# Mutating a minibinder against a Corynebacterium YbjN protein

The surface at issue on this Corynebacterium YbjN domain-containing protein was a stretch of beta strands bordered by helices and loops, with nonpolar side chains interspersed among polar and charged ones.

Target sequence: MQQLQPLSLDRLRKLFDKRGWEYREPTQYNSLITAFTGIGFEMKLVDSSLHFVSTVSVDDVDVSRFDEVLTWCEDYNNTHAFPSLVAMKDEKRNVSALGVAYVMPGFWKYSDQQFADHVSSAIHGITTSVRDFLSTFAPSALERLGTPPSEEK

The starting design was a mostly helical, 92-residue minibinder that could not be placed reliably on the target.

Starting sequence: DWAEEYIAYLKREREKYTREFERVREALEEMEEEGDEDEERREELWRLLIKVNRRVENPSTRIHALKRLVEVMDNEDDEDLQFIRRYLFTRL

The two are predicted to dock like this:
Amino acid sequence: MQQLQPLSLDRLRKLFDKRGWEYREPTQYNSLITAFTGIGFEMKLVDSSLHFVSTVSVDDVDVSRFDEVLTWCEDYNNTHAFPSLVAMKDEKRNVSALGVAYVMPGFWKYSDQQFADHVSSAIHGITTSVRDFLSTFAPSALERLGTPPSEEK
Amino acid sequence: DWAEEYIAYLKREREKYTREFERVREALEEMEEEGDEDEERREELWRLLIKVNRRVENPSTRIHALKRLVEVMDNEDDEDLQFIRRYLFTRL
């Protein structure tokens, strides 16, 4: 029989440990950070909700393309249930950056199976949106995704 | 700056729907407290609650993402923040 429990970072640690997934716990942030297929994720508990955030900043997508990126993000937000996308100018690097987020609602309780399924769905959904973005704006960066730096020469 | 203007826009979007969300939630709670068994009305209110929740949740989630993105951009020397910024070549 599965028990329903609130969200917590301890549940996330246990899930990652059980799956053999590596992660880091920053000393100055109450979060877990990890990467899947070259995409970095931060998972943080905020007001009982579990927030997933990923960001993308690649030189291929410079600031001159910002209106194009912003329009793409707004369309994505209107045509997908999740994740939620934002665009930002990164003036220092002269790039148009993407922010991608999903929130597991904290007002609900979850069984261990429901928790694992939601975490997997969040990672998958964010990964999909990042790959769609790169496919549209920076296909050469998509080809490098998940490639260790030693292979890039 | 643009980030501040965008956050203000997102806050206005969230505010538009927050009262509607509360109104629908309160209607559902009232039905439950009164033992109202109108299944069709309850189902309609649940569908509306889900729809309005998305309109509140999406801007709120985007505000958090934007603030985090700005923090990542402002702290280029913080290896933990840069880890989450982009596709990664560092192994876990």

All structures and binding effects described here were computed, not measured. A script chose the mutations, and each variant was built on the running best and compared with it.

1. Introducing Trp2→Met gave a predicted decline in binding. The mutation replaced a broad aromatic ring in the binder's first helix with a slimmer, flexible side chain. Neither version had a dependable position on the target, so no particular contact could be blamed. Trp2 stayed.

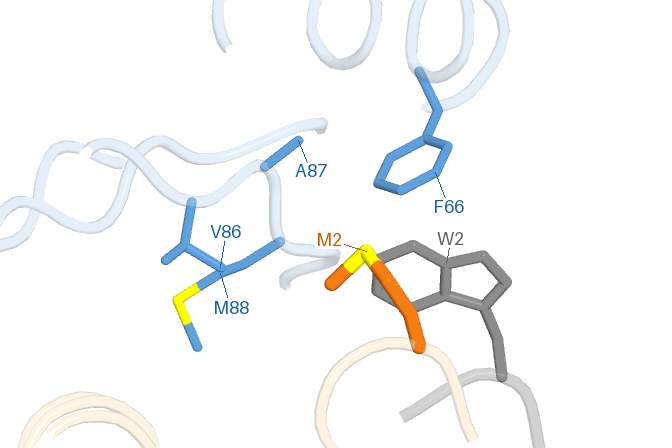
Binder Trp2→Met, with the old side chain in gray, the new one in orange, and target Phe66, Val86, Ala87 and Met88 in blue. Only one of the repeated predictions is pictured each time, with dashes for its possible hydrogen bonds; a bond that most other predictions lack is treated as absent in the text.

2. The Glu76→Asp and Tyr87→Arg variant was predicted to bind the target worse. It shortened an acidic loop residue and put a positive charge in place of an aromatic ring in the third helix. The docking remained uncertain and the two effects could not be separated. The starting design was kept.

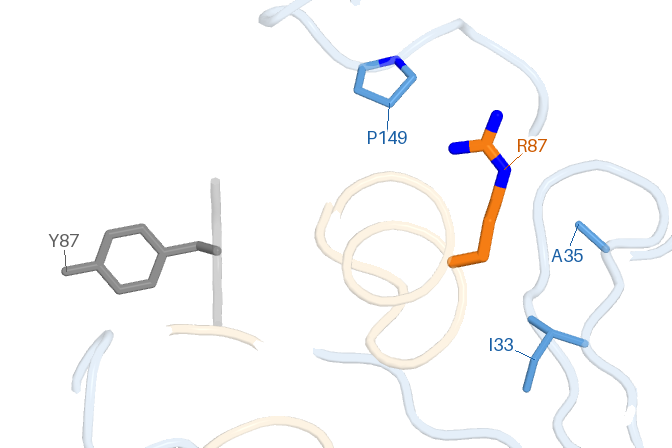
Binder Tyr87→Arg with target Ile33, Ala35 and Pro149, the old binder overlaid on the new pose.

3. Leu66→Arg in the binder was modelled as on par with the running best. Trading a hydrophobic side chain for a long, charged one in the second helix was a substantial chemical change, but there was no trustworthy interface to explain the tolerance. Leucine remained.

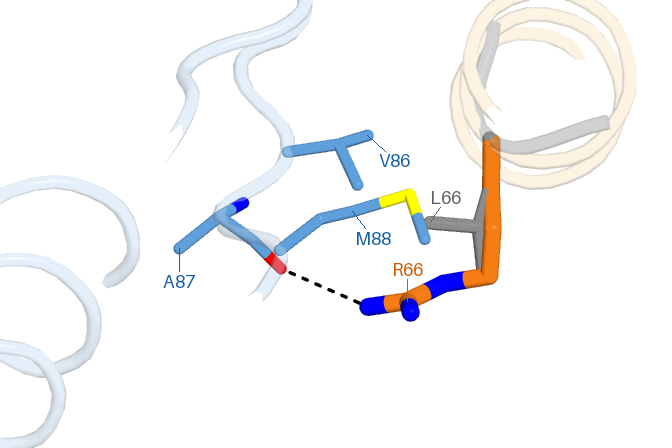
Binder Leu66→Arg with target Val86, Ala87 and Met88.

4. The variant with Leu66→Met and Asp78→Trp, modelled against the target, showed a loss in affinity. Methionine kept the second-helix position nonpolar, while tryptophan replaced a small loop acid with a bulky ring. The binder still found no clear seat, leaving the cause open, and both were dropped.

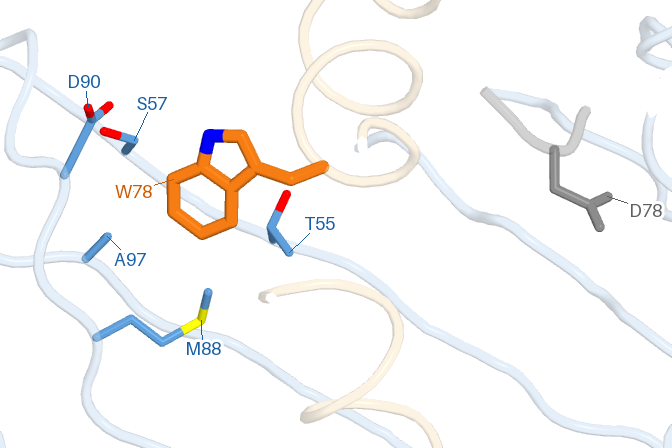
Binder Asp78→Trp with target Thr55, Ser57, Met88 and Asp90, the old binder overlaid on the new pose.

5. With Trp2→Tyr and Leu88→Tyr included, the binder was expected to underperform the running best. The first helix received a smaller aromatic side chain and the third a larger residue, each tipped with a hydroxyl. The placement was too doubtful to explain the result, and neither was kept.

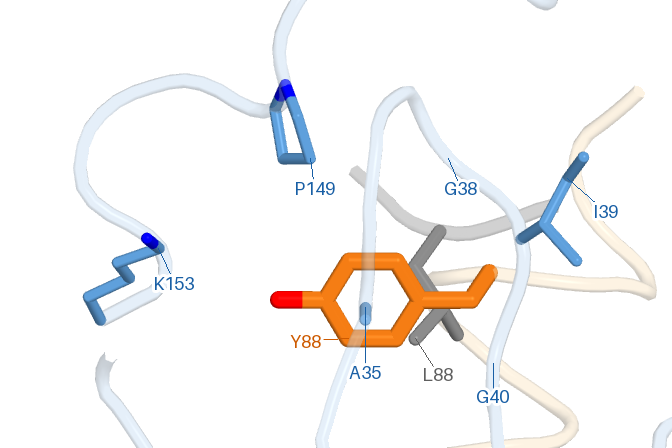
Binder Leu88→Tyr with target Ala35, Gly38, Ile39 and Gly40.

6. Arg54→Gln with Glu76→Asp was predicted to leave the binder holding the target about as tightly. The pair removed a positive charge from the second helix and shortened the loop acid. It produced no convincing arrangement on the target and was not carried forward.

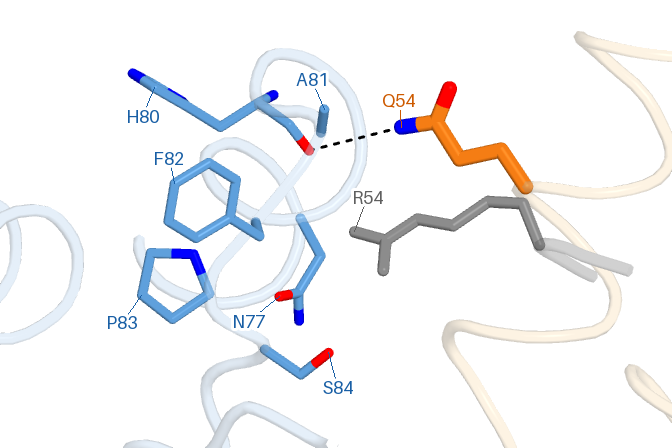
Binder Arg54→Gln with target Asn77, His80, Ala81 and Phe82.

7. Introducing Arg62→Ser brought a decline in computed binding. Serine lacks arginine's reach and charge and is less suited to a helix, any of which might have mattered at this second-helix position. No reliable contacts were available to decide among them. Arg62 stayed.

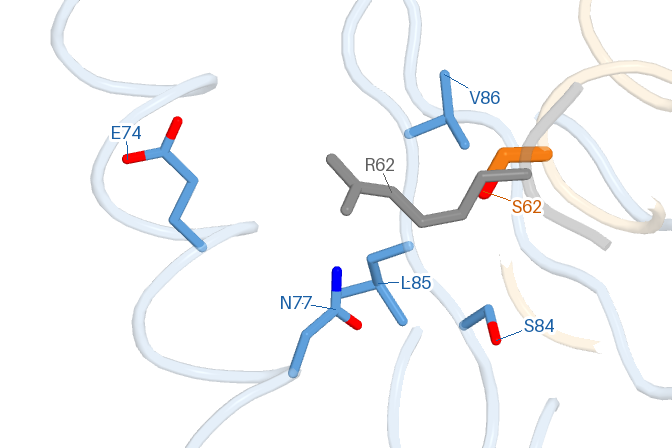
Binder Arg62→Ser with target Glu74, Asn77, Leu85 and Val86.

8. The Ile84→Thr and Leu88→Tyr variant was predicted to bind about the same. Both mutations put hydroxyl groups at formerly aliphatic positions in the third helix. How the binder sat remained unresolved, and the starting design continued as the running best.

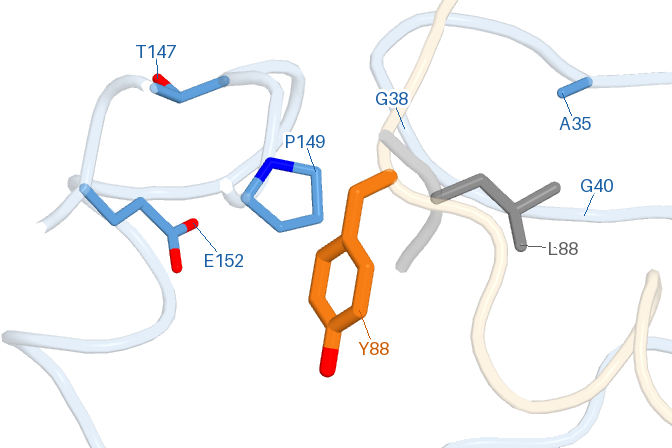
Binder Leu88→Tyr with target Ala35, Gly38, Gly40 and Pro149.

9. Leu66→Asp made for a poorer predicted binder than the running best. Arginine had been tolerated here, so simply losing leucine seemed an insufficient reason. Aspartate's negative charge or weak preference for helices may have contributed, though no dependable contacts supported either idea. It was discarded.

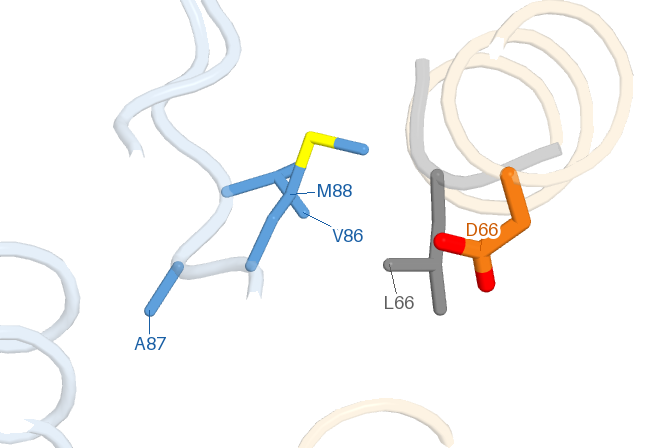
Binder Leu66→Asp with target Val86, Ala87 and Met88.

10. Variant Arg68→Tyr, modelled against the target, showed a large gain in affinity. The previously unsettled binder now had a defined position. From the second helix, Tyr68 hydrogen-bonded to target Glu42 and lay against both Glu42 and Lys44, neighbors on one face of a strand. Tyrosine plausibly suited this mixed-charge patch because its ring could rest on the side chains' carbon stems while its hydroxyl engaged the acid, without bringing a positive charge near the lysine. This became the running best.

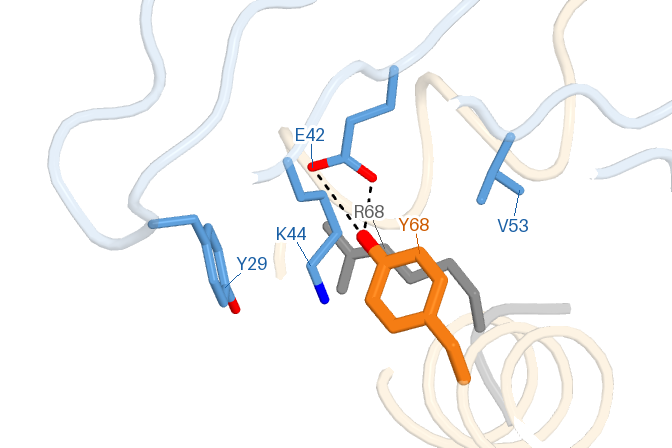
Binder Arg68→Tyr with target Tyr29, Glu42, Lys44 and Val53.

11. With Leu88→Pro included, the binder was expected to track the running best closely. Leucine had nestled against target Val58 and Leu145, whereas proline only grazed target Gly38, Arg144, Leu145 and Gly146. Meanwhile, binder Tyr68, Phe83 and Ile84 picked up contacts with target Val53, Thr34 and Gly40, respectively, perhaps offsetting the looser fit at the end of the third helix. Proline was not adopted.

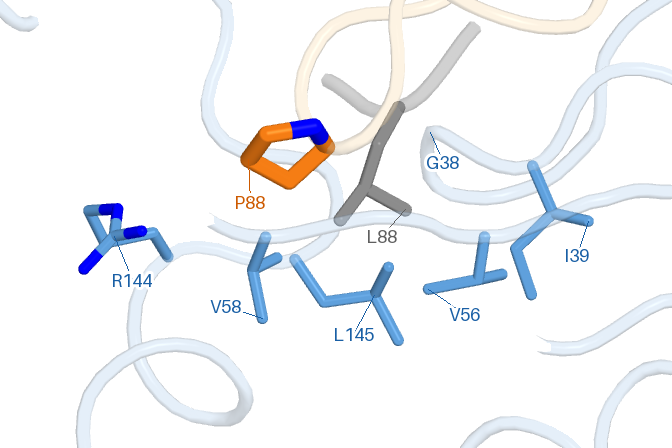
Binder Leu88→Pro with target Gly38, Val58, Arg144 and Leu145.

12. Arg54→Thr was predicted to leave the binder holding the target far less tightly. Arginine had reached from the second helix to hydrogen-bond with the backbone of target Ala81, which the short threonine hardly met. New contacts from binder Leu88 to target Gly40 and binder Leu92 to target Val58 did not compensate. Lost reach may have mattered, as may threonine's branching, which is awkward in a helix. The longer glutamine had been tolerated, though in a double mutant of uncertain placement. Arg54 stayed.

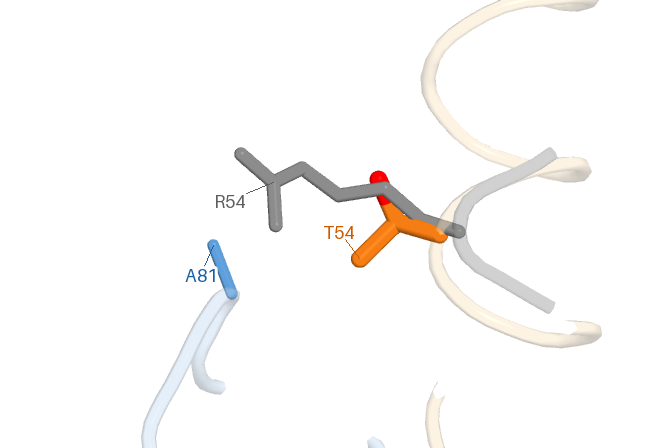
Binder Arg54→Thr with target Ala81.

13. Introducing Glu76→Asp and Leu88→Ile gave a predicted improvement in binding. In the loop, aspartate preserved the salt bridge to target Lys92 but gave up glutamate's packing against it. Binder residue 88 moved from target Val58 and Leu145 to the strand bearing Gly40, Phe41 and Glu42, and formed a backbone-to-backbone hydrogen bond with target Thr55. Binder Ile84 and Tyr87 met target Tyr29 and Ile33, respectively, and binder Arg91 paired with target Asp59, while binder Asn58 lost its hydrogen bond to target Asn77. This reseating of the binder's end could explain the gain, but neither mutation was tested alone. Both were carried forward.

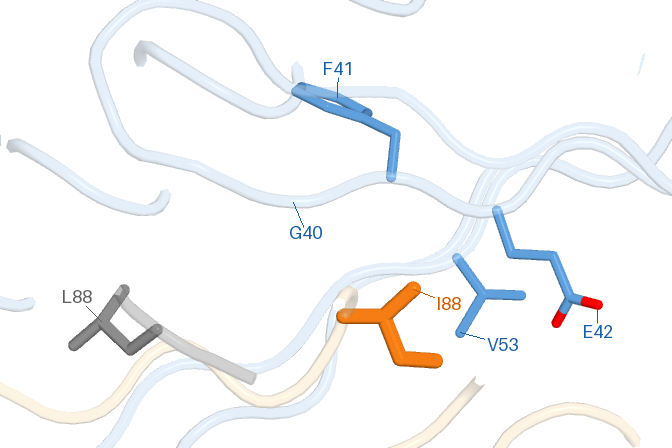
Binder Leu88→Ile with target Gly40, Phe41, Glu42 and Val53, the old binder overlaid on the new pose.

14. Pro59→Val and His64→Phe, both in the second helix, made for a better predicted binder than the running best. Position 59 had no consistent target contact before or after. Histidine had touched target Val46 and His51, and phenylalanine settled against His51 and Val53. Binder Arg62 added a contact with target Leu85, as did binder Ile88 with target Ile33. The more hydrophobic ring may have suited the strand surface, or removing proline may have helped the helix. Binder Tyr9 left target Glu74, and binder Arg54 lost its hydrogen bonds to the backbone of target His80 and Ala81, suggesting that the Ala81 bond was not the whole explanation for variant 12. Both mutations were kept.

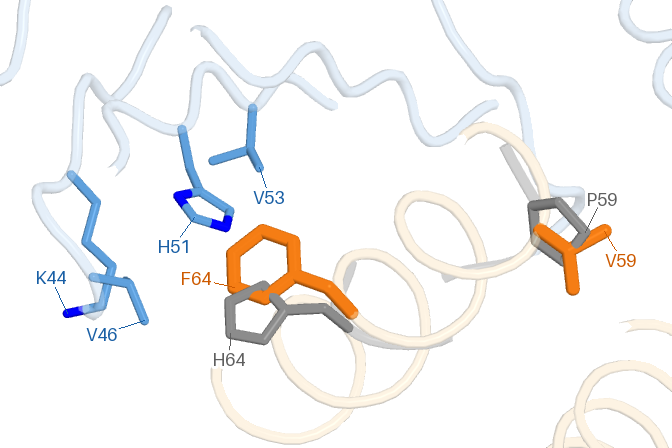
Binder His64→Phe and Pro59→Val with target Lys44, Val46, His51 and Val53.

15. The variant with Leu69→Val and Val70→Phe, modelled against the target, showed a large loss in affinity. From the second helix, leucine had spanned target Val53, Met88 and Gly99, but valine reached only Met88. Binder residue 70 merely brushed that methionine in either form. Binder Tyr6 also lost target Phe66, and binder Met73 lost target Met88 and Lys89, although binder Tyr87 gained a hydrogen bond to target Arg24. An underfilled hydrophobic contact was one plausible cause and crowding by phenylalanine another. Both were dropped.

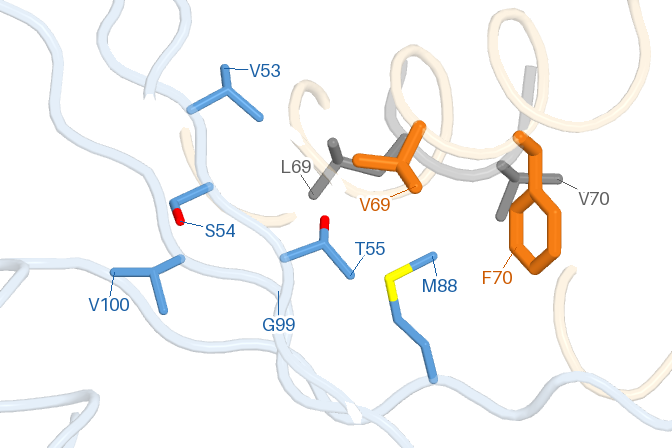
Binder Leu69→Val and Val70→Phe with target Val53, Met88 and Gly99.

16. With Phe89→Asp included, the binder was expected to stay level with the running best. Phenylalanine, in the binder's short strand, had rested on target Thr55 and Met88. Aspartate kept the Thr55 contact but sat near the like-charged target Asp90, and binder Met73 lost target Met88, Lys89 and Asp90. New hydrogen bonds from binder Arg55 to target Asn78 and binder Tyr87 to target Arg24 may have balanced those costs. Phe89 remained.

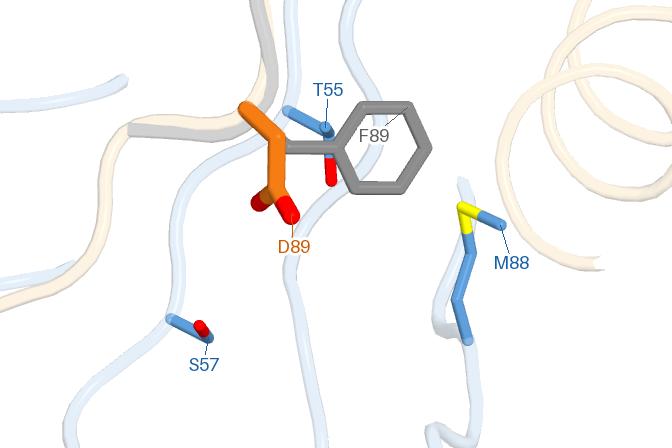
Binder Phe89→Asp with target Thr55, Ser57 and Met88.

17. Arg91→Gln was predicted to leave the binder holding the target about as tightly. This strand arginine had formed a salt bridge with target Asp59 while lying against the positively charged target Arg93. Neutral glutamine kept the Arg93 contact and removed both the attraction and the repulsion, which may have roughly cancelled. It was not adopted.

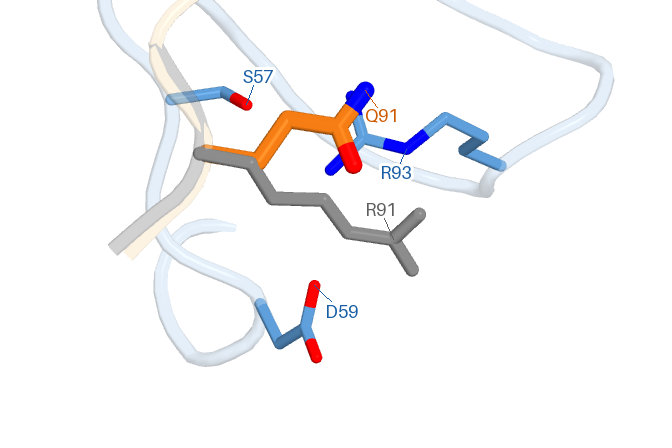
Binder Arg91→Gln with target Ser57, Asp59 and Arg93.

The best design overall was variant 14, carrying Pro59→Val, His64→Phe, Arg68→Tyr, Glu76→Asp and Leu88→Ile. It was predicted to bind far better than the start, with a confidently modelled interface.

Final sequence: DWAEEYIAYLKREREKYTREFERVREALEEMEEEGDEDEERREELWRLLIKVNRRVENVSTRIFALKYLVEVMDNDDDEDLQFIRRYIFTRL

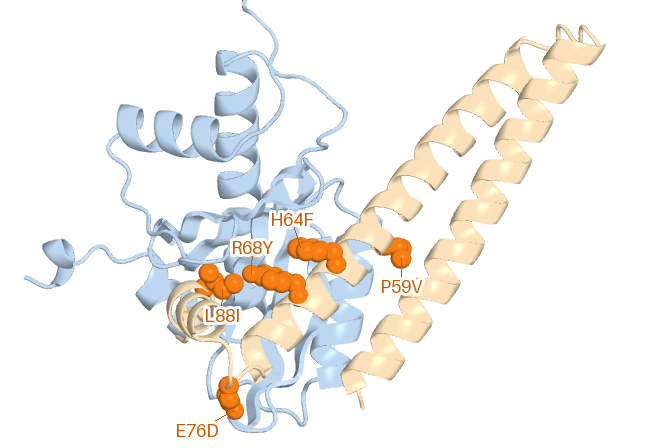
The whole final complex, with the target in pale blue, the binder in pale orange and the side chains that differ from the start as orange spheres.

The predictions favored a second helix that laid aromatic and nonpolar side chains across the target's strands. The clearest case was binder Tyr68 on target Glu42 and Lys44. Beside it, binder Phe64 covered target His51 and Val53, and binder Leu69 bridged target Val53 and Met88, though both were probed only in paired mutations. At the binder's end, the favored arrangement placed Ile88 against target Ile33 and Phe41, with binder residues 88, 90 and 92 making backbone hydrogen bonds along the target strand bearing Thr55 and Ser57.

Around this core, the best model used aromatic binder Trp2 and Tyr6 against target Phe66, and nonpolar binder Phe83 and Ile84 against target Pro26 and Ile33. It also matched charges, pairing binder Arg62 with target Glu74 and binder Asp76 with target Lys92. Binder positions 89 and 91 tolerated the polar replacements tried. The predictions argued against methionine at binder position 2, serine at 62 and aspartate at 66, and most strongly against threonine at 54 or valine at 69 combined with phenylalanine at 70.